# Reading a nanobody's interface with a DUF4160 protein

The target, a DUF4160 domain-containing protein from Campylobacterota: MPEISRFYRIRITIYFDDHPPSHFHAQYAEHEALFSIKDGEMTNGNLPNTAKKLVKKWYKLQKENILNAWEHIQNDEVFEKVPPLD

The starting nanobody: QVQLQESGGGLVQPGGSLRLSCAASGSTSSINLMGWYRQVPGKERELVATINTRDRTQFADSARGRFTISRGNAKNTVYLQMNNLKPEDTAVYYCWSMSYGPNIVRTWGQGTQVTVSS

This is the structural model for those sequences.
Amino acid sequence: MPEISRFYRIRITIYFDDHPPSHFHAQYAEHEALFSIKDGEMTNGNLPNTAKKLVKKWYKLQKENILNAWEHIQNDEVFEKVPPLD
Amino acid sequence: QVQLQESGGGLVQPGGSLRLSCAASGSTSSINLMGWYRQVPGKERELVATINTRDRTQFADSARGRFTISRGNAKNTVYLQMNNLKPEDTAVYYCWSMSYGPNIVRTWGQGTQVTVSS
């Protein structure tokens, strides 16, 4: 399952997807956006401002765990879920 | 817009095989990712398999080694070959696609029932 974290009704997912740049998905209600793993900036789509702020806060805290999960997923390896924003 | 139509579900005995098909129509050139989810009543949909535009594939652990996902000659049809089916594979299977344009658009088929039972 590509869900790597979930917090405040936001679902964070990484798919096996080989197009650059590396990214994760954030889903909140009917909204979805892609975020760059390198800098945590939103690259496609949209989220309500509150959800966007929460994802960026989570990214700053978890950047290395997010990158590790991304690398394992791209290599079809077991990955560890990333701690949610609390 | 993209439309997805599944087919190939049915009743099968444990150990048997089924092949699901998904035909995409409409704005199919915008699709970045296609695949299959499944849903058991009362649970969330779970990912089964994906295939990207370069035919790279990924599988959930529950499907790995038993299922294969592939694309037809015209690239608008995706197949899920399910082998060695088990009762726990019983679910509604949904074809799914995702387009990454300025907006992220997820599209779902209507679902096809797969039942694995003796």
């Amino acid at each position: 399952m590509p869900e790597i974290s979930r917090f405040y009704r936001i679902r964070i997912t990484i798919y096996f997807d080989d197009h650059p740049p590396s990214h994760f998905h954030a889903q909140y209600a009917e909204h979805e956006a892609l975020f760059s793993i390198k800098d945590g900036e939103m690259t496609n789509g949209n989220l309500p401002n509150t959800a966007k702020k929460l994802v960026k806060k989570w990214y700053k805290l978890q950047k290395e765990n997010i990158l590790n999960a991304w690398e394992h997923i791209q290599n079809d390896e077991v990955f560890e879920k990333v701690p949610p924003l609390d | 817009q993209v439309q997805l139509q599944e087919s190939g579900g049915g009743l099968v005995q444990p150990g048997g095989s089924l092949r699901l098909s998904c035909a995409a129509s409409g704005s199919t050139s915008s699709i970045n990712l296609m695949g299959w989810y499944r849903q058991v009543p009362g649970k969330e949909r779970e990912l089964v398999a994906t295939i990207n535009t370069r035919d790279r594939t990924q599988f959930a652990d529950s499907a790995r080694g038993r299922f294969t996902i592939s694309r037809g000659n015209a690239k608008n049809t995706v197949y899920l070959q399910m082998n060695n089916l088990k009762p726990e594979d019983t679910a509604v299977y949904y074809c799914w696609s995702m387009s990454y344009g300025p907006n992220i658009v997820r599209t779902w088929g209507q679902g096809t029932q797969v039942t694995v039972s003796s």

The site combines a target loop running from Y15 to H19, strand residues H25, E32 and L34, and the N44–G45 loop, with I73 and D76 to one side. The binder's CDR3 lies across the strands, while CDR1 and CDR2 meet the first loop. Numbering is sequential along each chain and follows no antibody scheme. All structures and binding changes here are computed, not measured.

## 1. T57V and Y100R

Pairing T57V in CDR2 with Y100R in CDR3 is expected to hurt badly. No reliable binding pose emerges. T57 only grazes target F16, whereas Y100 hydrogen-bonds to target D17 and rests against H19, H25 and L34. Losing that ring is the likelier cause, though neither change is isolated.

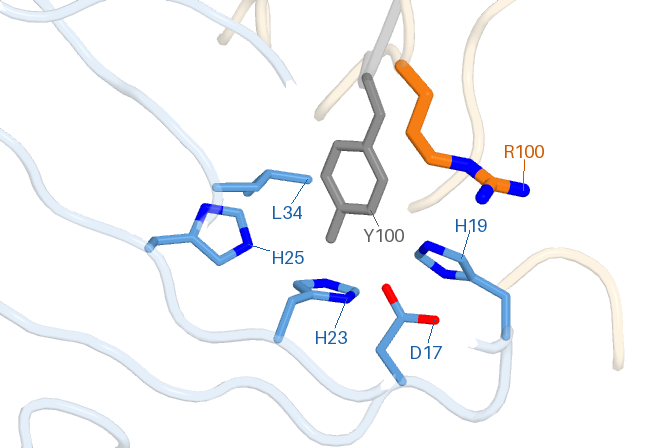
Y100R overlaid on the earlier pose, with the old side chain gray, the new one orange, and target D17, H19, H25 and L34 blue. In every panel, a dashed line is a polar contact in that particular model; the text counts only contacts that most of the models share.

## 2. G101P

With G101P in CDR3, predicted affinity is lower. The glycine backbone hydrogen-bonds to target N44; proline makes no lasting contact, and neighboring P102 loses its backbone bond to target G45. Proline's rigidity and missing amide hydrogen probably suit this turn poorly.

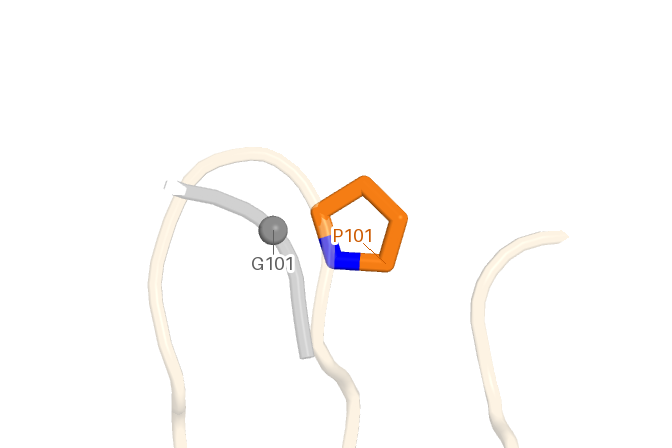
G101P, with no target residue near enough to draw.

## 3. I104V

I104V, also in CDR3, is expected to enhance affinity. Valine keeps isoleucine's contacts with target E32, L34 and N44 and adds A33, suggesting that the shorter branched side chain settles better against the strand. This becomes the running best.

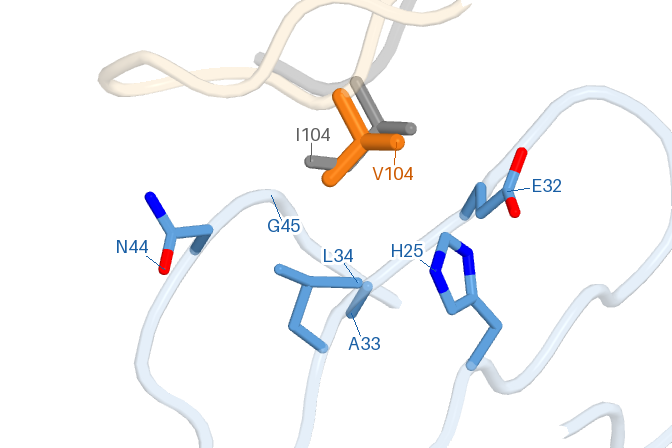
I104V beside target E32, A33, L34 and N44.

## 4. L33I

The CDR1 change L33I is expected to give a weaker binder. Leucine touches target Y15 and D17, but isoleucine reaches only Y15, and binder Y37 loses its hydrogen bond to that tyrosine. Branching closer to the backbone seems to fit less well.

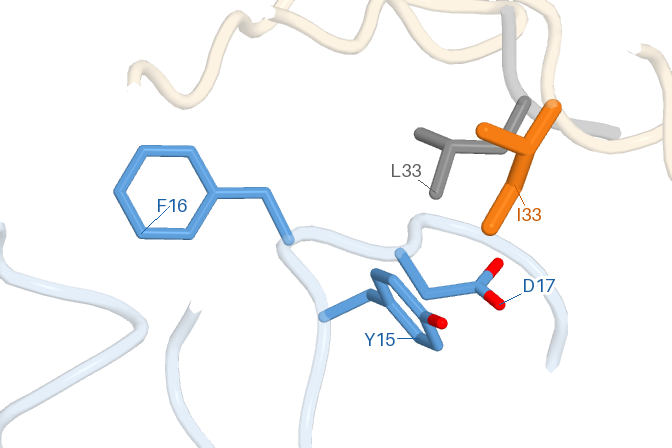
L33I beside target Y15, F16 and D17.

## 5. L33F

L33F at the same position is expected to reduce affinity sharply. The nanobody docks differently, with phenylalanine against target D76, E77 and V78 instead of Y15 and D17. The ring may be too bulky for the original arrangement.

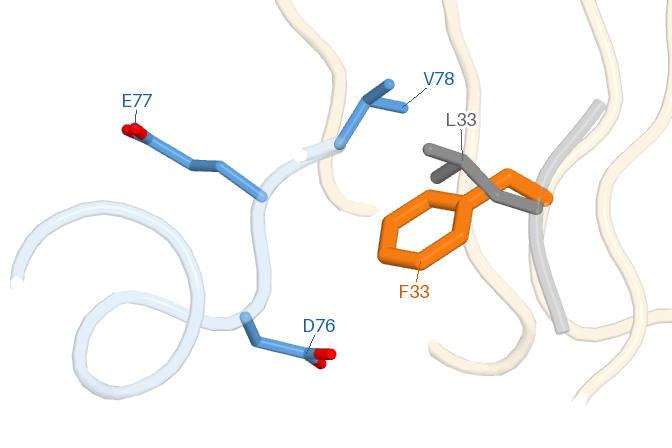
L33F near target D76, E77 and V78, with the old binder overlaid on the new pose.

## 6. Q58K

Predicted affinity is far lower with Q58K in CDR2. Glutamine lies against target F16, while the lysine variant finds no dependable pose. Burying a charge beside that ring may be costly, and lysine cannot accept hydrogen bonds as an amide can.

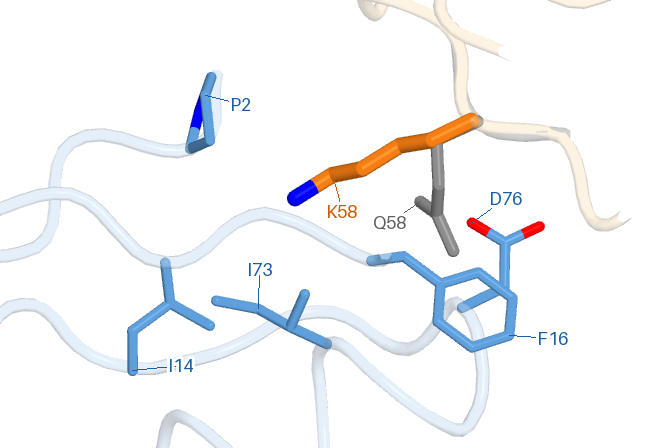
Q58K overlaid on the earlier pose, near target I14, F16, I73 and D76.

## 7. Q58F and Y100D

Together, Q58F in CDR2 and Y100D in CDR3 are expected to make a much weaker binder. F58 still touches target F16. D100 hydrogen-bonds to target H19, but gives up tyrosine's bonds to D17 and H25 and brings negative charge close to D18. That repulsion is a plausible culprit, although Q58F may contribute.

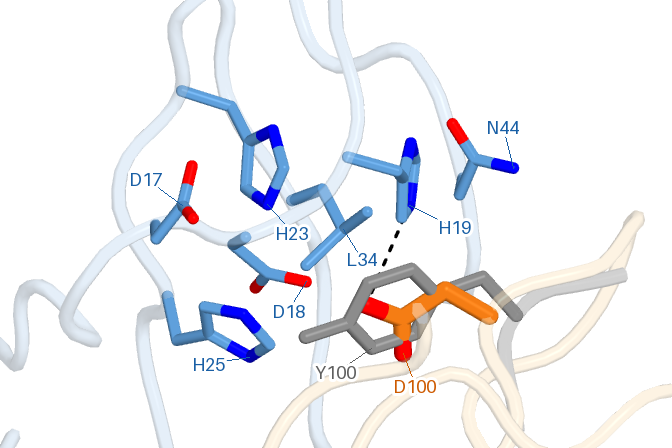
Y100D among target D17, D18, H19, H25 and L34.

## 8. V104A

Trimming CDR3 with V104A is expected to hurt. Alanine retains target N44 but loses E32, A33 and L34, and the bond from binder P102 to target G45 disappears. Valine apparently supplies bulk that keeps the loop seated.

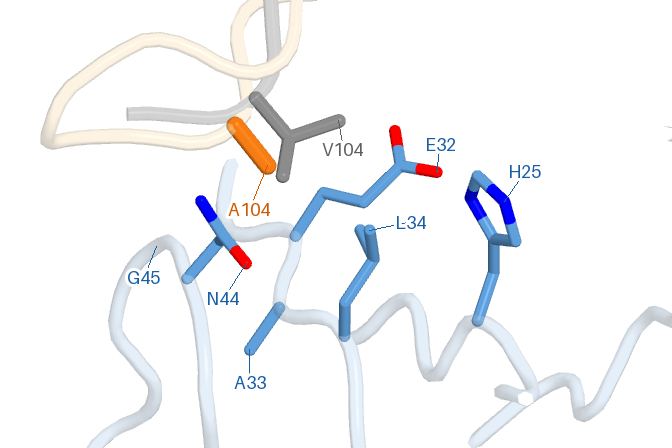
V104A beside target E32, A33, L34 and N44.

## 9. N52M

N52M in CDR2 lowers predicted affinity. Asparagine touches target D17; methionine spreads across F16, D17 and D18, while binder R54 loses its packing against D18. A long nonpolar side chain probably suits this acidic loop poorly despite the wider contact.

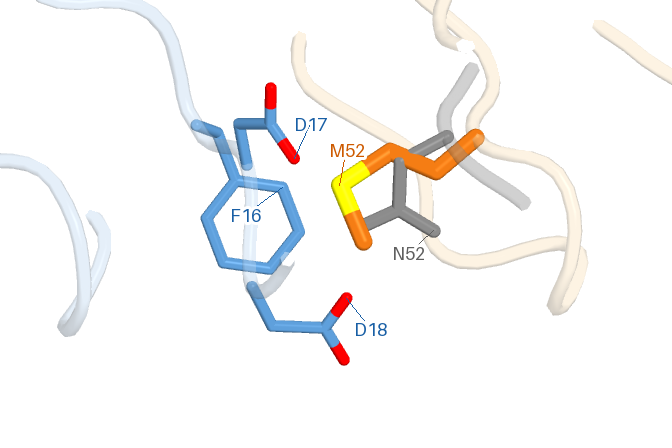
N52M against target F16, D17 and D18.

## 10. R56G

R56G in CDR2 is expected to help. Arginine leans on target F16, which glycine scarcely reaches, but binder Q58 now touches target Y15 and hydrogen-bonds to the backbone of I14 and F16. Removing the side chain may let CDR2 settle closer. The running best now carries I104V and R56G.

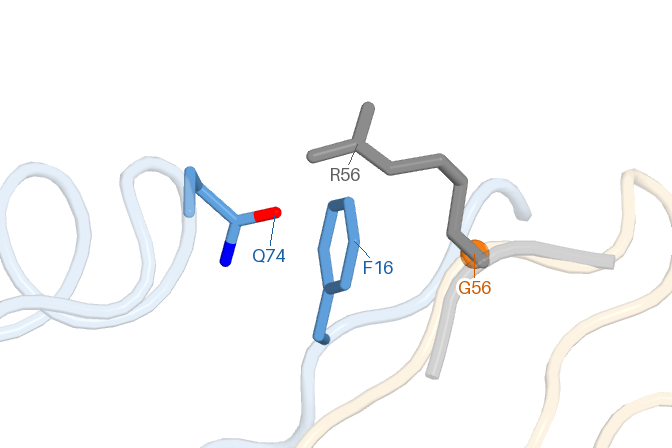
R56G near target F16 and Q74.

## 11. M98L

M98L in CDR3 is expected to reduce affinity. Methionine only brushes target H25 and E32, whereas leucine rests on Y15. Binder N52 gains hydrogen bonds to target D17, but L33 loses D17, and N52 and T53 lose D18. These trades do not clearly explain the result.

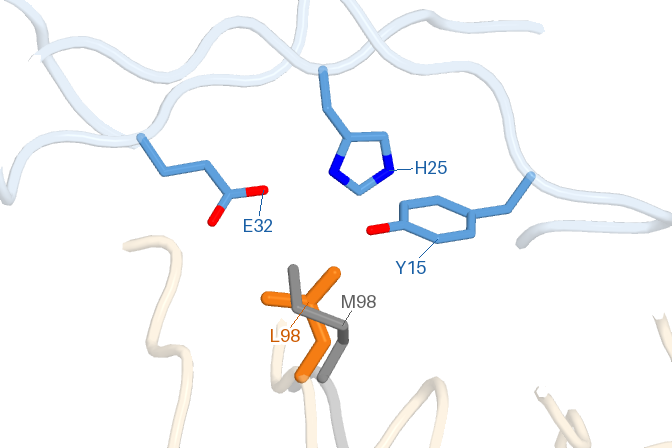
M98L near target Y15, H25 and E32.

## 12. R106N

The CDR3 change R106N is expected to hurt severely. Arginine forms a salt bridge with target E32 and hydrogen-bonds to Y15 and Q27. Asparagine, shorter and neutral, presumably cannot span this network, and no convincing pose remains.

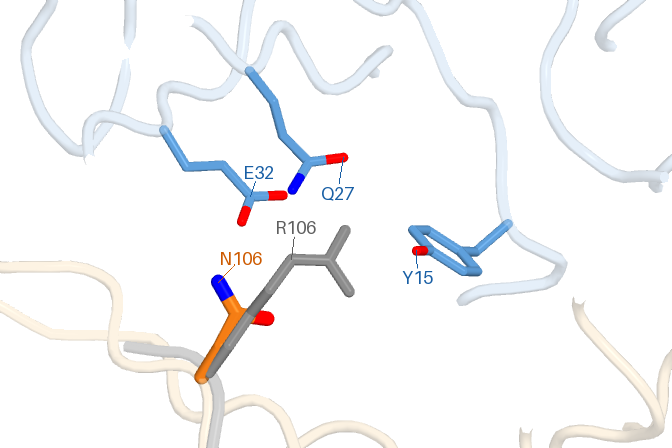
R106N overlaid on the earlier pose, with target Y15, Q27 and E32.

## 13. F59K and W96I

Combining F59K in CDR2 with W96I in CDR3 gives far lower predicted affinity. The docking becomes uncertain. F59 hardly meets target D76, while W96 sits against target Y15, so the lost aromatic packing is the natural suspect, though the changes are not separated.

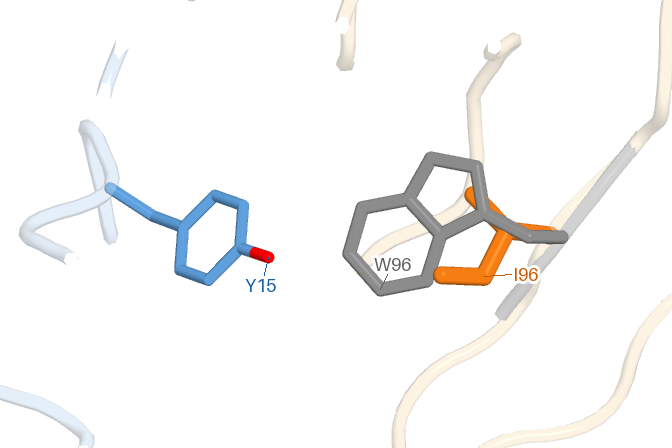
W96I overlaid on the earlier pose, beside target Y15.

## 14. V104T

V104T in CDR3 is expected to be a far weaker binder, with no settled pose. Threonine has nearly valine's shape, but puts a hydroxyl in place of a methyl where valine meets target E32, L34 and N44. The position appears to need nonpolar character as well as the proper size.

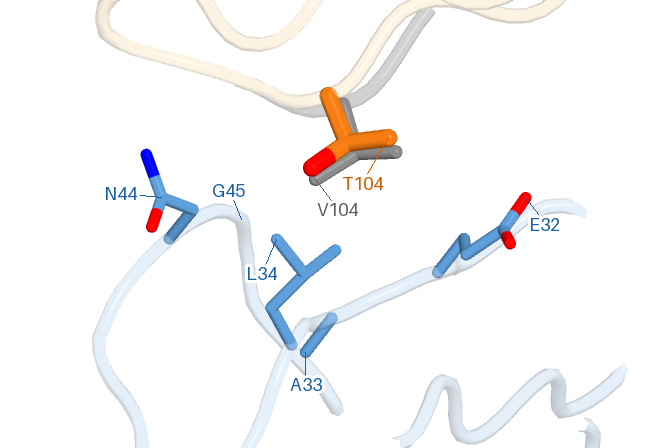
V104T overlaid on the earlier pose, beside target E32, A33, L34 and N44.

## 15. N52E

Predicted affinity drops steeply with N52E in CDR2. Asparagine here touches target D18; glutamate instead sits against the like-charged D17. Binder R54 gains a salt bridge to D17, but T53 and Y100 lose their hydrogen bonds to target D18 and D17, respectively. Repulsion probably unsettles the loop.

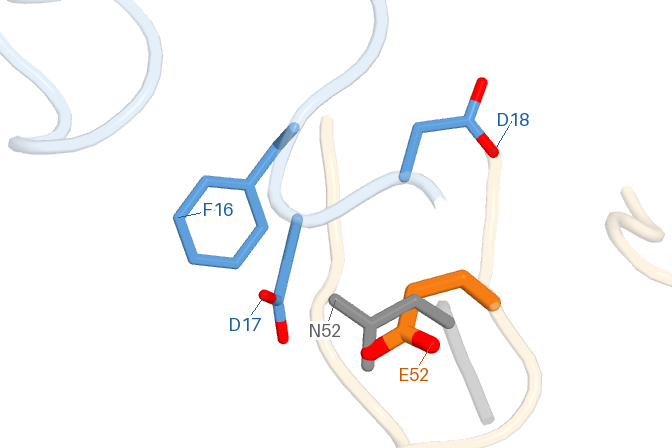
N52E beside target F16, D17 and D18.

## 16. M98L and S99Q

The adjacent CDR3 changes M98L and S99Q are together expected to enhance affinity. Leucine contacts target Y15 and H25 more fully than methionine does, and binder V104 regains target A33. Binder Q58 trades its contacts with target I14, Y15 and the F16 backbone for a hydrogen bond to the I73 backbone.

Neither serine nor glutamine at 99 holds a lasting target contact. Since M98L alone is predicted to hurt, S99Q makes the difference in this pairing, perhaps by shaping the loop, but it is never tested alone. Both changes join the running best.

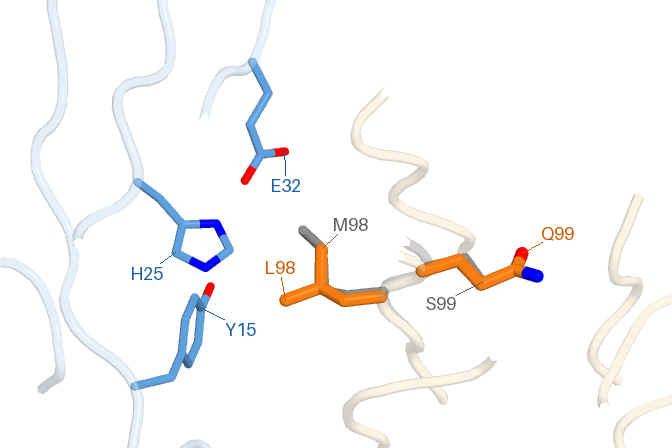
M98L and S99Q, with target Y15, H25 and E32.

## 17. L33V

L33V in CDR1 is expected to reduce affinity greatly. Leucine's contact with target Y15 is lost, and valine only grazes D18. Binder N52 and Q58 shift toward the target F16 backbone, leaving D18 and I73. Valine seems too short to support Y15.

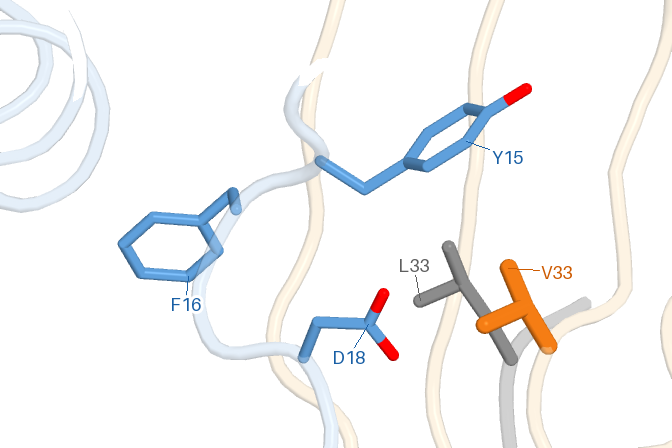
L33V near target Y15, F16 and D18.

## What this target wants

The best design overall is variant 16, carrying R56G, M98L, S99Q and I104V, with a confidently modelled interface and far higher predicted affinity than the start.

Its sequence: QVQLQESGGGLVQPGGSLRLSCAASGSTSSINLMGWYRQVPGKERELVATINTRDGTQFADSARGRFTISRGNAKNTVYLQMNNLKPEDTAVYYCWSLQYGPNVVRTWGQGTQVTVSS

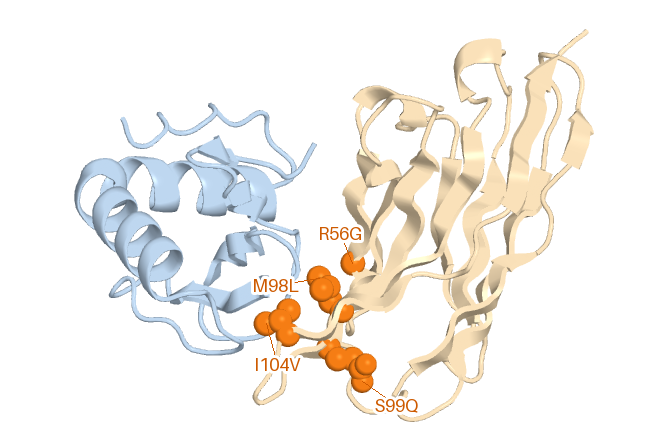
The final complex, with the target pale blue, the binder pale orange and the changed side chains as orange spheres.

The predictions favor enclosing target Y15 with binder L33, W96 and L98, while Y37 and R106 hydrogen-bond to it. Leucine outperforms every alternative tried at 33, but at 98 it is favored only alongside Q99.

Along the target's strands, they favor a compact, branched, nonpolar valine at binder position 104 and a long, positive arginine at 106 to pair with target E32. Binder G101 and P102 hold the target's N44–G45 loop through backbone bonds. Y100, bridging target D17, H19, H25 and L34, looks worth keeping, although it is only ever replaced in paired changes.

In CDR2, the predictions favor neutral, polar N52 and T53 and positive R54 around target D18, glycine at 56, and glutamine at 58 beside target F16 and I73. They disfavor negative charge near target D17 and D18, methionine at binder position 52, lysine at 58, proline at 101, and a smaller or polar replacement for V104.